Interviewer: The target is a response regulator receiver domain from Hyphomicrobiales, and the binder is a 67-residue minibinder. The two starting sequences are these.

Target: MRIGVDTSRTDNKRVFVVSGDEVTSAILTFMLTDGNETHELRDIEAAFEKGAEWKPDLLLVDAALVKAQGLSVLQDIAYRLPGAKVAIVVEEKDSGDAKTWVGAGAHAIIAHPLTIEAVRRQTDILLGRLSTKPKVQLFPRIPRTGSGV

Starting design: MAERFEARSLRERLRELREDFRRLREEWRRAEESGGGSRRDREEIRRELRRLVDEFAEYLERRRRAQ

The two are predicted to dock like this:
């Protein structure tokens, strides 16, 4: 966890934490404190309303909200918040839906139990901050930032 | 009644967590502004913040499994 780092305003990424569970929202927000500017939203419509004014780079969306609205919400996010990456926060009971959600437009899955390391790794990858590849490769393909692993 | 009491207690705990987190972040910021402070002091603040977050993540996991 990086605490108290004064992040550059040009390097701060805008992250929406979209969950109806206050504990989940607070924990995710705290885990993302370094290098991100977070906004907690209780549902998808609130995320669309905020995103019209303040465009996000990444949404972490609780799986319960995706299930309640259906798969079309992932297309709606892509249309209304273009360029934003989407990670779905899933529980064990929802793990069987992960491939379907990635196929419908989710860029990553973040599974419970939530840990600082896992959440930061996924968000940093989606936000283009981490590369696990060597810095010099003459002929290998250079992968884009990962999704849905 | 127990559900209402537990909900109020949880909201109080969340408020305390947010206040503690904000306070420790401010202590971190001051330590960095004063020339980086002791590396040991910064590491201690990191450990406290991590412990707070891990405690609540464990609480969340227990609550989820009880459902």
């Amino acid at each position: 966890m990086r605490i108290g780092v004064d992040t550059s305003r040009t390097d701060n990424k805008r992250v929406f934490v979209v969950s109806g569970d206050e504990v989940t929202s607070a924990i995710l927000t705290f885990m993302l404190t370094d290098g991100n500017e977070t906004h907690e939203l209780r549902d998808i419509e609130a995320a669309f309303e905020k995103g019209a004014e303040w465009k996000p780079d990444l949404l972490l969306v609780d799986a319960a909200l995706v299930k309640a609205q259906g798969l079309s919400v992932l297309q709606d996010i892509a249309y209304r918040l273009p360029g934003a990456k989407v990670a779905i926060v899933v529980e064990e009971k929802d793990s069987g839906d992960a491939k379907t959600w990635v196929g419908a437009g989710a860029h990553a899955i973040i599974a419970h139990p939530l840990t600082i390391e896992a959440v930061r790794r996924q968000t940093d990858i989606l936000l283009g901050r981490l590369s696990t590849k060597p810095k010099v490769q003459l002929f290998p393909r250079i992968p884009r930032t990962g999704s849905g692993v | 009644m127990a559900e209402r009491f537990e909900a109020r207690s949880l909201r109080e705990r969340l408020r305390e967590l947010r206040e503690d987190f904000r306070r420790l972040r401010e202590e971190w910021r001051r330590a960095e502004e004063s020339g980086g402070g002791s590396r040991r002091d910064r590491e201690e603040i990191r450990r406290e913040l991590r412990r707070l977050v891990d405690e609540f993540a464990e609480y969340l996991e227990r609550r989820r499994r009880a459902q």

Interviewer: How does the starting design sit on the target?

Designer: It lays two helices against the target. From the first helix, Leu10 and Leu14 pack on the target's Val23, Phe21 on its Phe30 and Thr33, and Arg18 pairs with its Glu40. From the second, Val53 packs on the target's Met31 and Ile116, Phe56 on its Ile27, and Leu60 on a greasy patch around Val23 and Ile27. Arg50 and Arg63 form salt bridges with the target's Glu117 and Asp21. All of this is modelled: the structures, and every gain, loss or null result we discuss, are computed estimates, not measurements.

Interviewer: The first trial combines Glu43 to Ala, Arg50 to Tyr and Val53 to Leu, all in the second helix. Does binding survive intact?

Designer: No, it is predicted to weaken greatly, so the starting design remains the current lead. Arg50 had packed on the target's Ile116 and paired with its Glu117, while Val53 covered Met31 and Ile116. The model can't place the variant reliably. Tyrosine has no positive charge to offer Glu117, which may contribute, but the three mutations can't be separated.

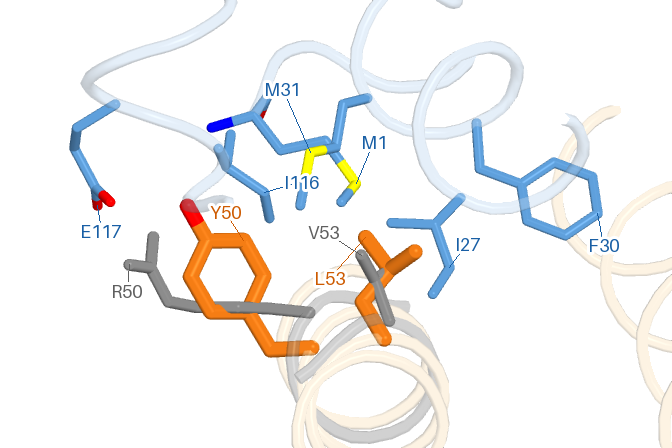
Val53 to Leu and Arg50 to Tyr, with old side chains in gray, new ones in orange and the target's residues, including Met31, Ile116 and Glu117, in blue. Only one of the repeated predictions is pictured each time, with dashes for its possible hydrogen bonds; the text counts only contacts that most of the models share.

Interviewer: Next, Leu10 to Ala in the first helix. Would it bind better or worse than the current lead?

Designer: Worse, by the prediction, and the lead stays. Leu10 packs on the target's Val23; Ala10 has no steady contact, and nearby Leu17 loses its packing on the target's Phe30. Alanine is probably too small to cover this greasy spot.

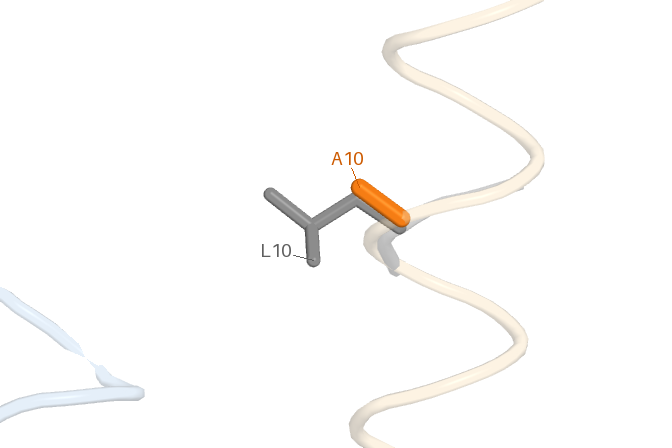
Leu10 to Ala, with no target residue close enough to be drawn.

Interviewer: What's the verdict on Glu32 to Pro, Arg50 to Tyr and Asp54 to Tyr together?

Designer: Unfavorable: much weaker predicted binding, and no change of lead. Glu32, in the first helix, had no steady contact, and Asp54, in the second, only grazed the target's Ile116. Arg50 again gives up its charge opposite Glu117. Proline also tends to disrupt helices, so there are several possible culprits, and the variant has no trustworthy modelled pose to choose between them.

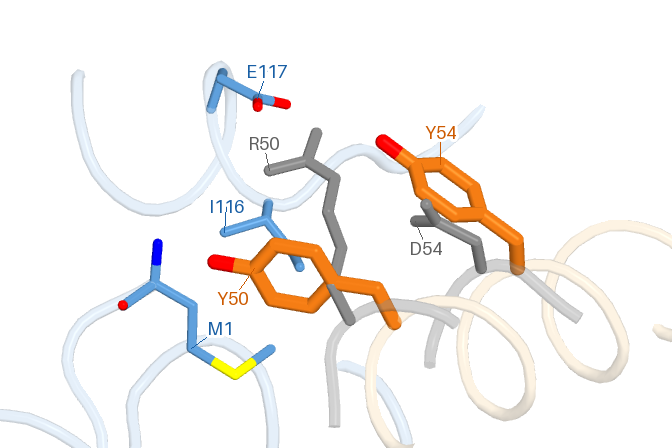
Arg50 to Tyr and Asp54 to Tyr, near the target's Ile116 and Glu117.

Interviewer: Good or bad for binding: Phe56 to Ala, in the second helix?

Designer: Bad, according to the prediction, so the lead is unchanged. Both side chains pack on the target's Ile27, but the binder's pose shifts with alanine. The likely reason is size: alanine fills far less space than phenylalanine.

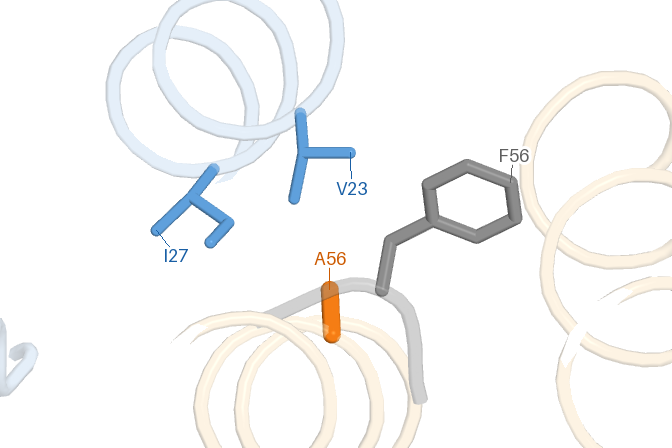
Phe56 to Ala, beside the target's Val23 and Ile27.

Interviewer: Does binding survive Arg50 to Met, Val53 to Phe and Leu60 to Gln, all in the second helix?

Designer: No, a large loss is predicted, and the lead holds. Leu60 had packed on the target's Val23, Thr24, Ile27 and His112, where a polar glutamine is probably a poorer match. Methionine also lacks the charge that Arg50 offers Glu117. The new complex isn't modelled with confidence, so the blame can't be divided.

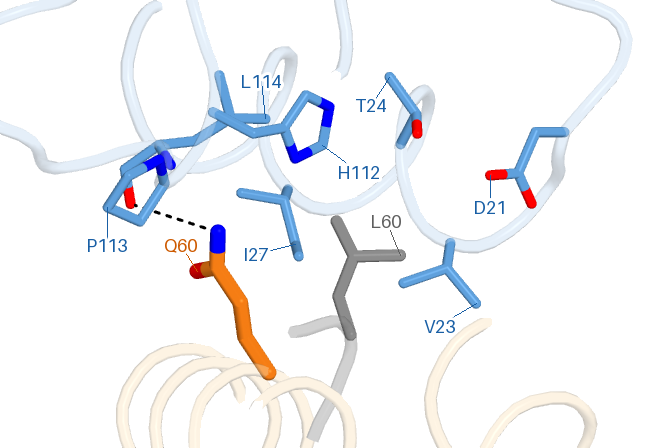
Leu60 to Gln, among target residues including Val23, Ile27 and His112.

Interviewer: Now Arg18 to Phe and Glu32 to Asp in the first helix, with Arg50 to Val in the second. Better or worse than the current lead?

Designer: Far worse, as predicted, and the lead stays put. Arg18 packs on the target's Ala26 and Phe30 and pairs with its Glu40; Arg50 pairs with Glu117. Phenylalanine and valine can't form either salt bridge, which plausibly hurts. Glu32 had no steady contact to lose. The model gives no dependable pose for the variant.

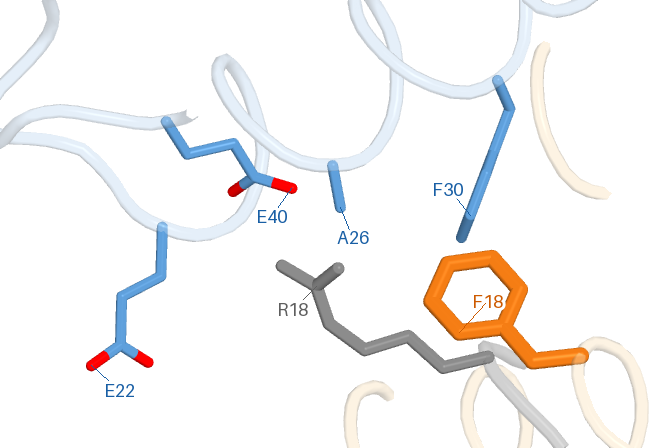
Arg18 to Phe, near the target's Ala26, Phe30 and Glu40.

Interviewer: What's the verdict on Arg11 to Asp, Leu17 to Ile and Arg63 to Leu?

Designer: Unfavorable, with a large predicted loss; the lead is kept. In the first helix, Arg11 brushed the target's Glu22 and Leu17 packed on its Phe30. In the second, Arg63 paired with Asp21. Aspartate places a negative charge near Glu22, and leucine can't pair with Asp21, so charge may be the problem. The mutations aren't isolated, and the predicted pose is unreliable.

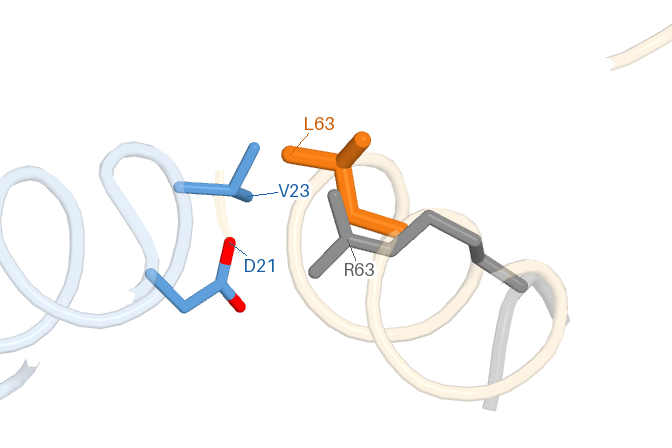
Arg63 to Leu, near the target's Asp21 and Val23.

Interviewer: Leu17 to Gly on its own, in the first helix: good or bad for binding?

Designer: Good, by the prediction, and it becomes the current lead. Gly17 only grazes the target's Phe30, where Leu17 had packed. In exchange, Leu52 and Phe56 from the second helix now pack on Phe30. Removing the bulk may make room for them, though glycine usually loosens a helix, so this isn't a general recipe.

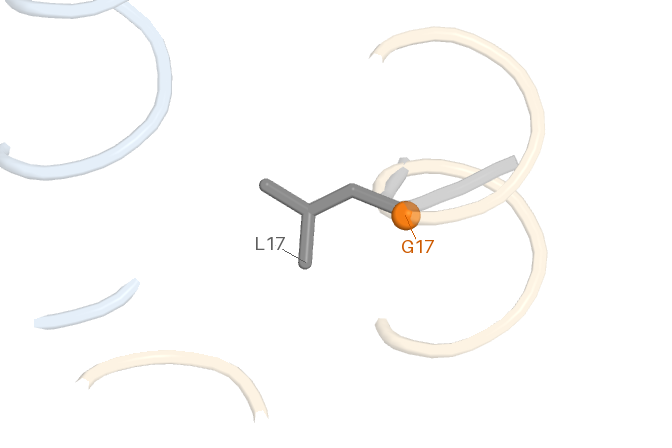
Leu17 to Gly, with no target residue close enough to be drawn.

Interviewer: With Gly17 in place, does binding survive Val53 to Leu intact?

Designer: No, it is predicted to weaken greatly, and the Gly17 design still leads. Val53 packs on the target's Ile27, Phe30, Met31 and Ile116; Leu53 keeps the first three but loses Ile116. Both residues are greasy, so the larger side chain probably just fits less well.

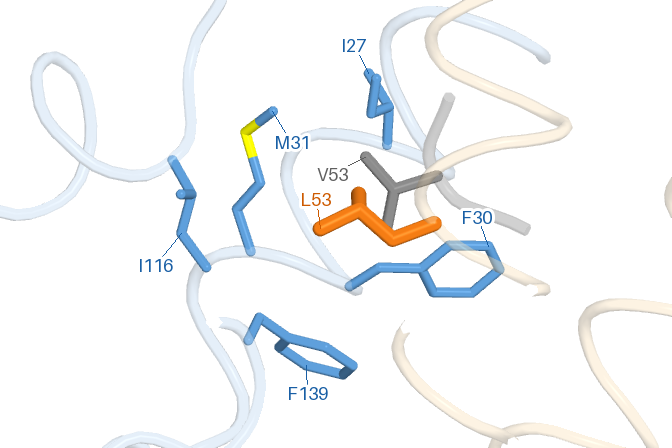
Val53 to Leu, among target residues including Phe30, Met31 and Ile116.

Interviewer: How about Arg46 to Leu, Arg50 to Tyr and Arg63 to Tyr, all in the second helix? Better or worse than the lead?

Designer: Much worse in the prediction, so nothing is carried forward. The arginines had packed on the target's Leu138 and Ile116 and paired with its Asp21, respectively. Three positive charges disappear at once, a plausible cost beside an acidic target residue. No firm pose emerges, and the shares can't be assigned.

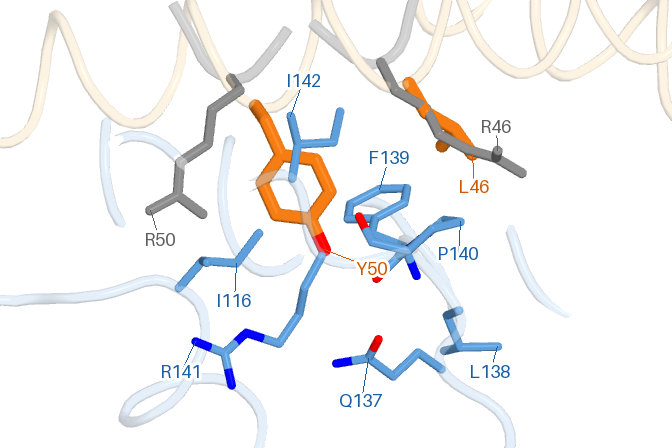
Arg50 to Tyr and Arg46 to Leu, near target residues including Ile116, Leu138 and Phe139.

Interviewer: The verdict on Phe56 to Gln?

Designer: Unfavorable: far weaker predicted binding, with the lead unchanged. In this lead Phe56 packs on the target's Phe30. Glutamine is polar and not aromatic, so it probably suits that greasy neighbor poorly. The model no longer settles on a convincing pose.

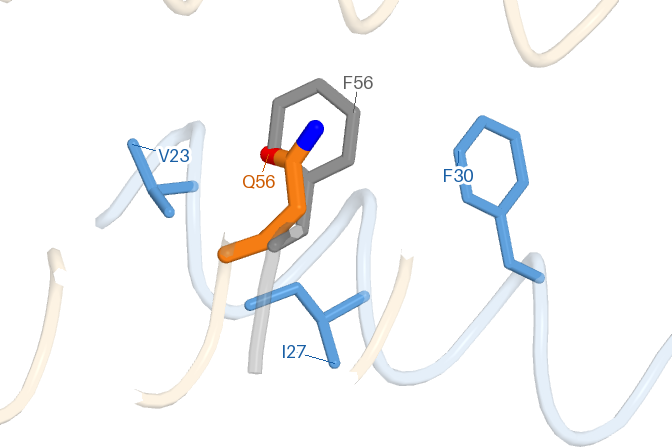
Phe56 to Gln, beside the target's Val23, Ile27 and Phe30.

Interviewer: Asp54 to Glu, also in the second helix: good or bad?

Designer: Good, as predicted, and Glu54 joins Gly17 in the current lead. The contacts don't explain it. Neither side chain touches the target steadily, and Leu52 even loses its packing on the target's Phe30. The charge is unchanged; only the length differs.

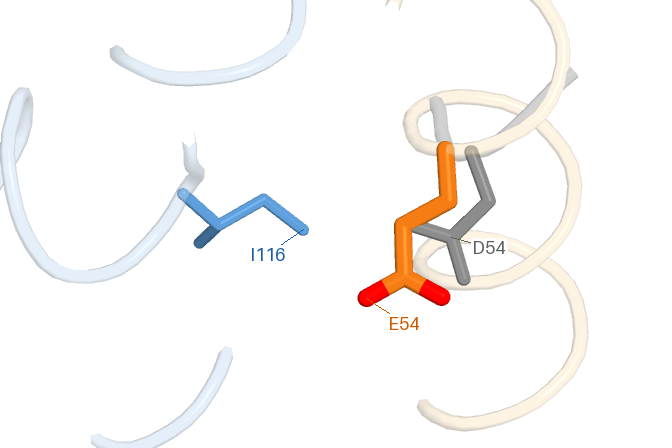
Asp54 to Glu, near the target's Ile116.

Interviewer: Does binding survive Asp41 to Gln, near the start of the second helix?

Designer: No, it is expected to weaken, so the lead stays. Neither residue has a steady target contact, yet the pose shifts. The mutation removes a negative charge, but the contacts don't show why that would matter.

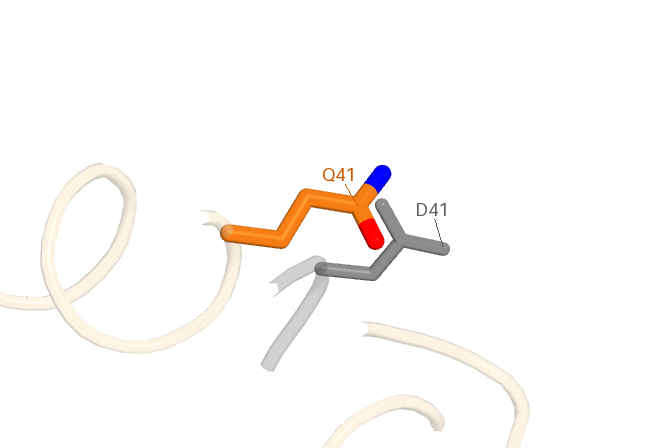
Asp41 to Gln, with no target residue close enough to be drawn.

Interviewer: Take Arg25 to Lys in the first helix, with Arg46 to Leu and Arg50 to Tyr in the second. Better or worse than the lead?

Designer: Far worse, by the prediction, and the lead survives. Lys25 loses the hydrogen bond Arg25 made to the target's Thr33. Leu46 gains packing on the target's Ile3 and Phe139, while Tyr50 keeps Ile116 but loses the salt bridge to Glu117. The new greasy contacts apparently don't repay the lost polar ones, though the pose also shifts and the mutations came together.

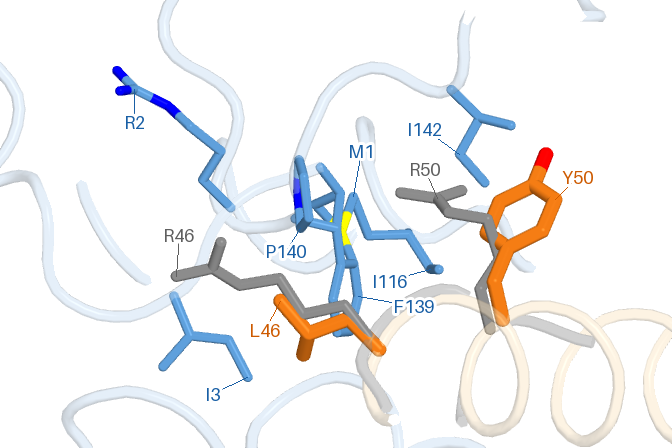
Arg50 to Tyr and Arg46 to Leu, near target residues including Ile3, Ile116 and Phe139.

Interviewer: What's the verdict on Phe56 to Ala, tried now in this lead?

Designer: Unfavorable, with a large predicted loss, and the lead is unchanged. Phe56 packs on the target's Ile27 and Phe30; Ala56 reaches only Ile27. The pose shifts, and Leu14 loses its packing on the target's Glu22. Alanine's small size is again the likely reason.

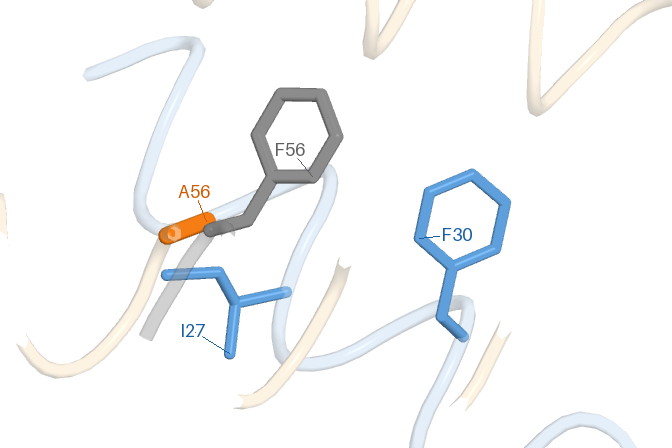
Phe56 to Ala, beside the target's Ile27 and Phe30.

Interviewer: And Val53 to Leu in this lead: good or bad?

Designer: Bad, by a wide predicted margin; valine stays. Leu53 still packs on the target's Phe30, Met31 and Ile116, but its neighbors suffer: Arg50 loses packing on Ile116, Leu60 on His112 and Arg64 on Glu91. The extra bulk may be disturbing the surrounding fit.

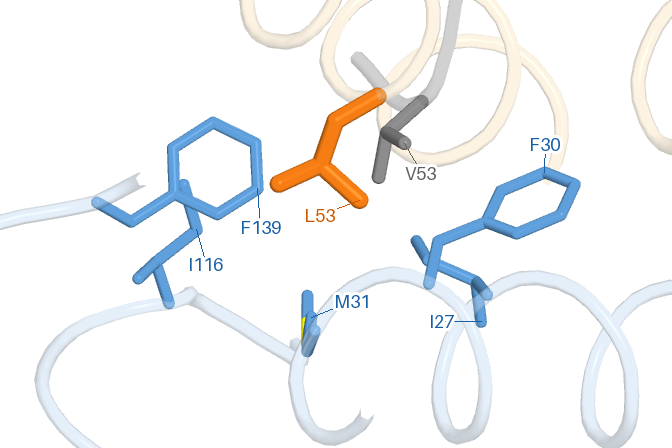
Val53 to Leu, among target residues including Phe30, Met31 and Ile116.

Interviewer: Does binding survive Leu49 to Ile, in the second helix, intact?

Designer: No, the prediction has it weakening, and the lead remains. Leu49 only skims the target's Ile3, and Ile49 loses even that, while Leu52 gains packing on Phe30. Such small changes don't really account for the result; a difference in side-chain shape is one possibility.

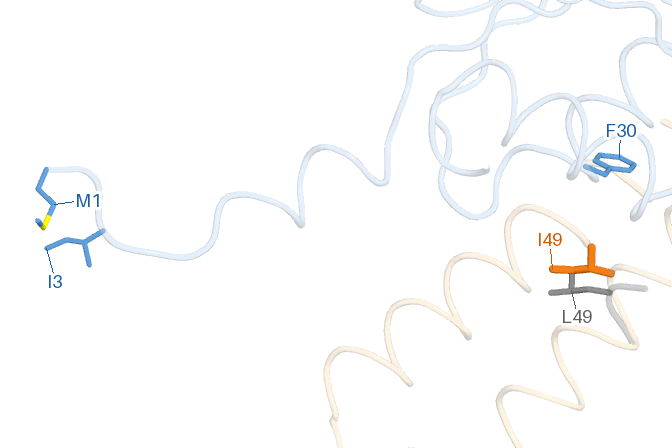
Leu49 to Ile, near the target's Met1, Ile3 and Phe30.

Interviewer: Would Leu49 to Ser do better or worse than the lead?

Designer: Worse, by the prediction, so Leu49 is retained. Ser49 actually packs on the target's Leu138 and Phe139, and Phe21, Trp28 and Ile45 gain contact with Phe139 as the pose shifts. Arg64 loses its packing on Glu91. A small, polar serine is probably a weak partner for greasy residues, but more contacts clearly don't guarantee a better prediction.

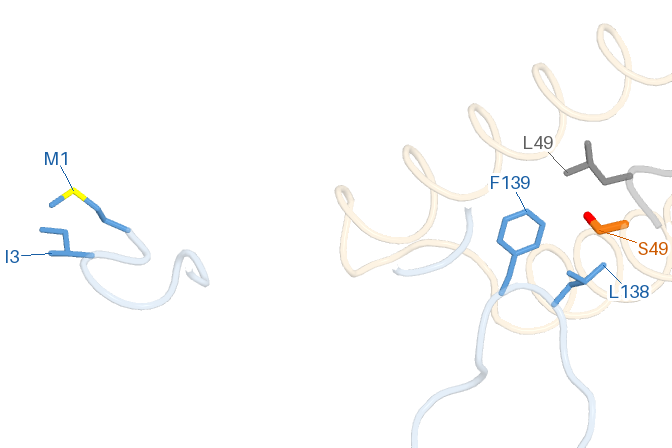
Leu49 to Ser, near target residues including Ile3, Leu138 and Phe139.

Interviewer: What's the verdict on Arg11 to Leu, Trp28 to Tyr and Arg29 to Glu, all in the first helix?

Designer: Favorable: stronger predicted binding, and all three enter the lead. Trp28 had packed on the target's Arg2; Tyr28 packs on its Val136 and Leu138, and Glu29 also reaches Val136. Leu11 merely grazes Glu22. The pose shifts, Phe21 gains Phe139, and Arg25 packs on Leu138 while its side chain hydrogen-bonds to the backbone of Thr33. The broader contact probably helps, but no single mutation can claim the credit.

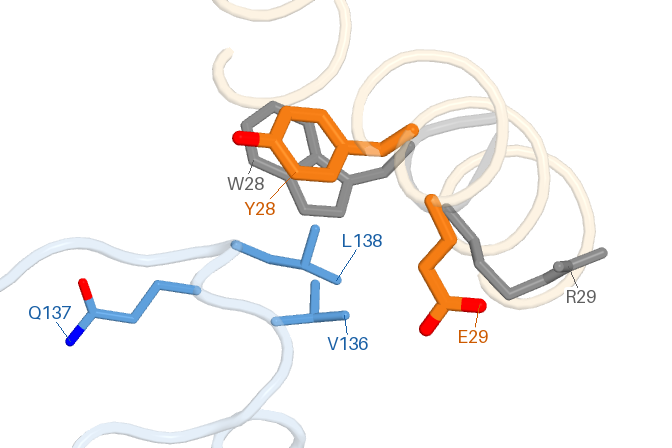
Trp28 to Tyr and Arg29 to Glu, near the target's Val136, Gln137 and Leu138.

Interviewer: Which design ends up best overall?

Designer: That one, carrying Gly17, Glu54, Leu11, Tyr28 and Glu29. It is predicted to bind far better than the starting design, though whether it really binds is unknown.

Final design: MAERFEARSLLERLREGREDFRRLREEYERAEESGGGSRRDREEIRRELRRLVEEFAEYLERRRRAQ

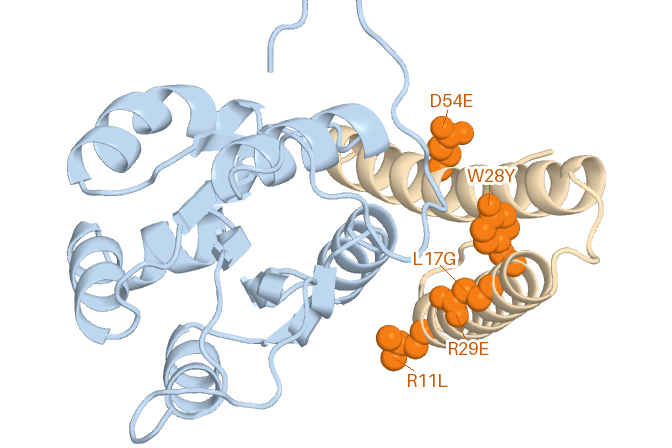
The whole final complex, with the target in pale blue, the binder in pale orange and the side chains that differ from the start as orange spheres.

Interviewer: So what does this target want from a binder?

Designer: The predictions favor a greasy core ringed by positive charge. At 53, valine beats leucine in both single tests. At 56, phenylalanine beats alanine and glutamine, so keep a large aromatic against the target's Ile27 and Phe30. Leucine is favored at 10 and 49, over the replacements tried alone. Leu60 also looks worth keeping, though glutamine was tried there only in company.

Around that core, arginines at 18, 50 and 63 face the target's Glu40, Glu117 and Asp21. Every variant that removed one lost heavily, but always with other mutations, so their individual worth is likely rather than shown. The same doubt covers Arg25 and Arg46.

Avoid assuming that bigger is better: glycine is favored over leucine at 17. Nor should positions without contacts be ignored, since 41 and 54 both shift the prediction, with aspartate favored at 41 and glutamate at 54. Finally, Leu11, Tyr28 and Glu29 are best treated as a set until each is tested alone.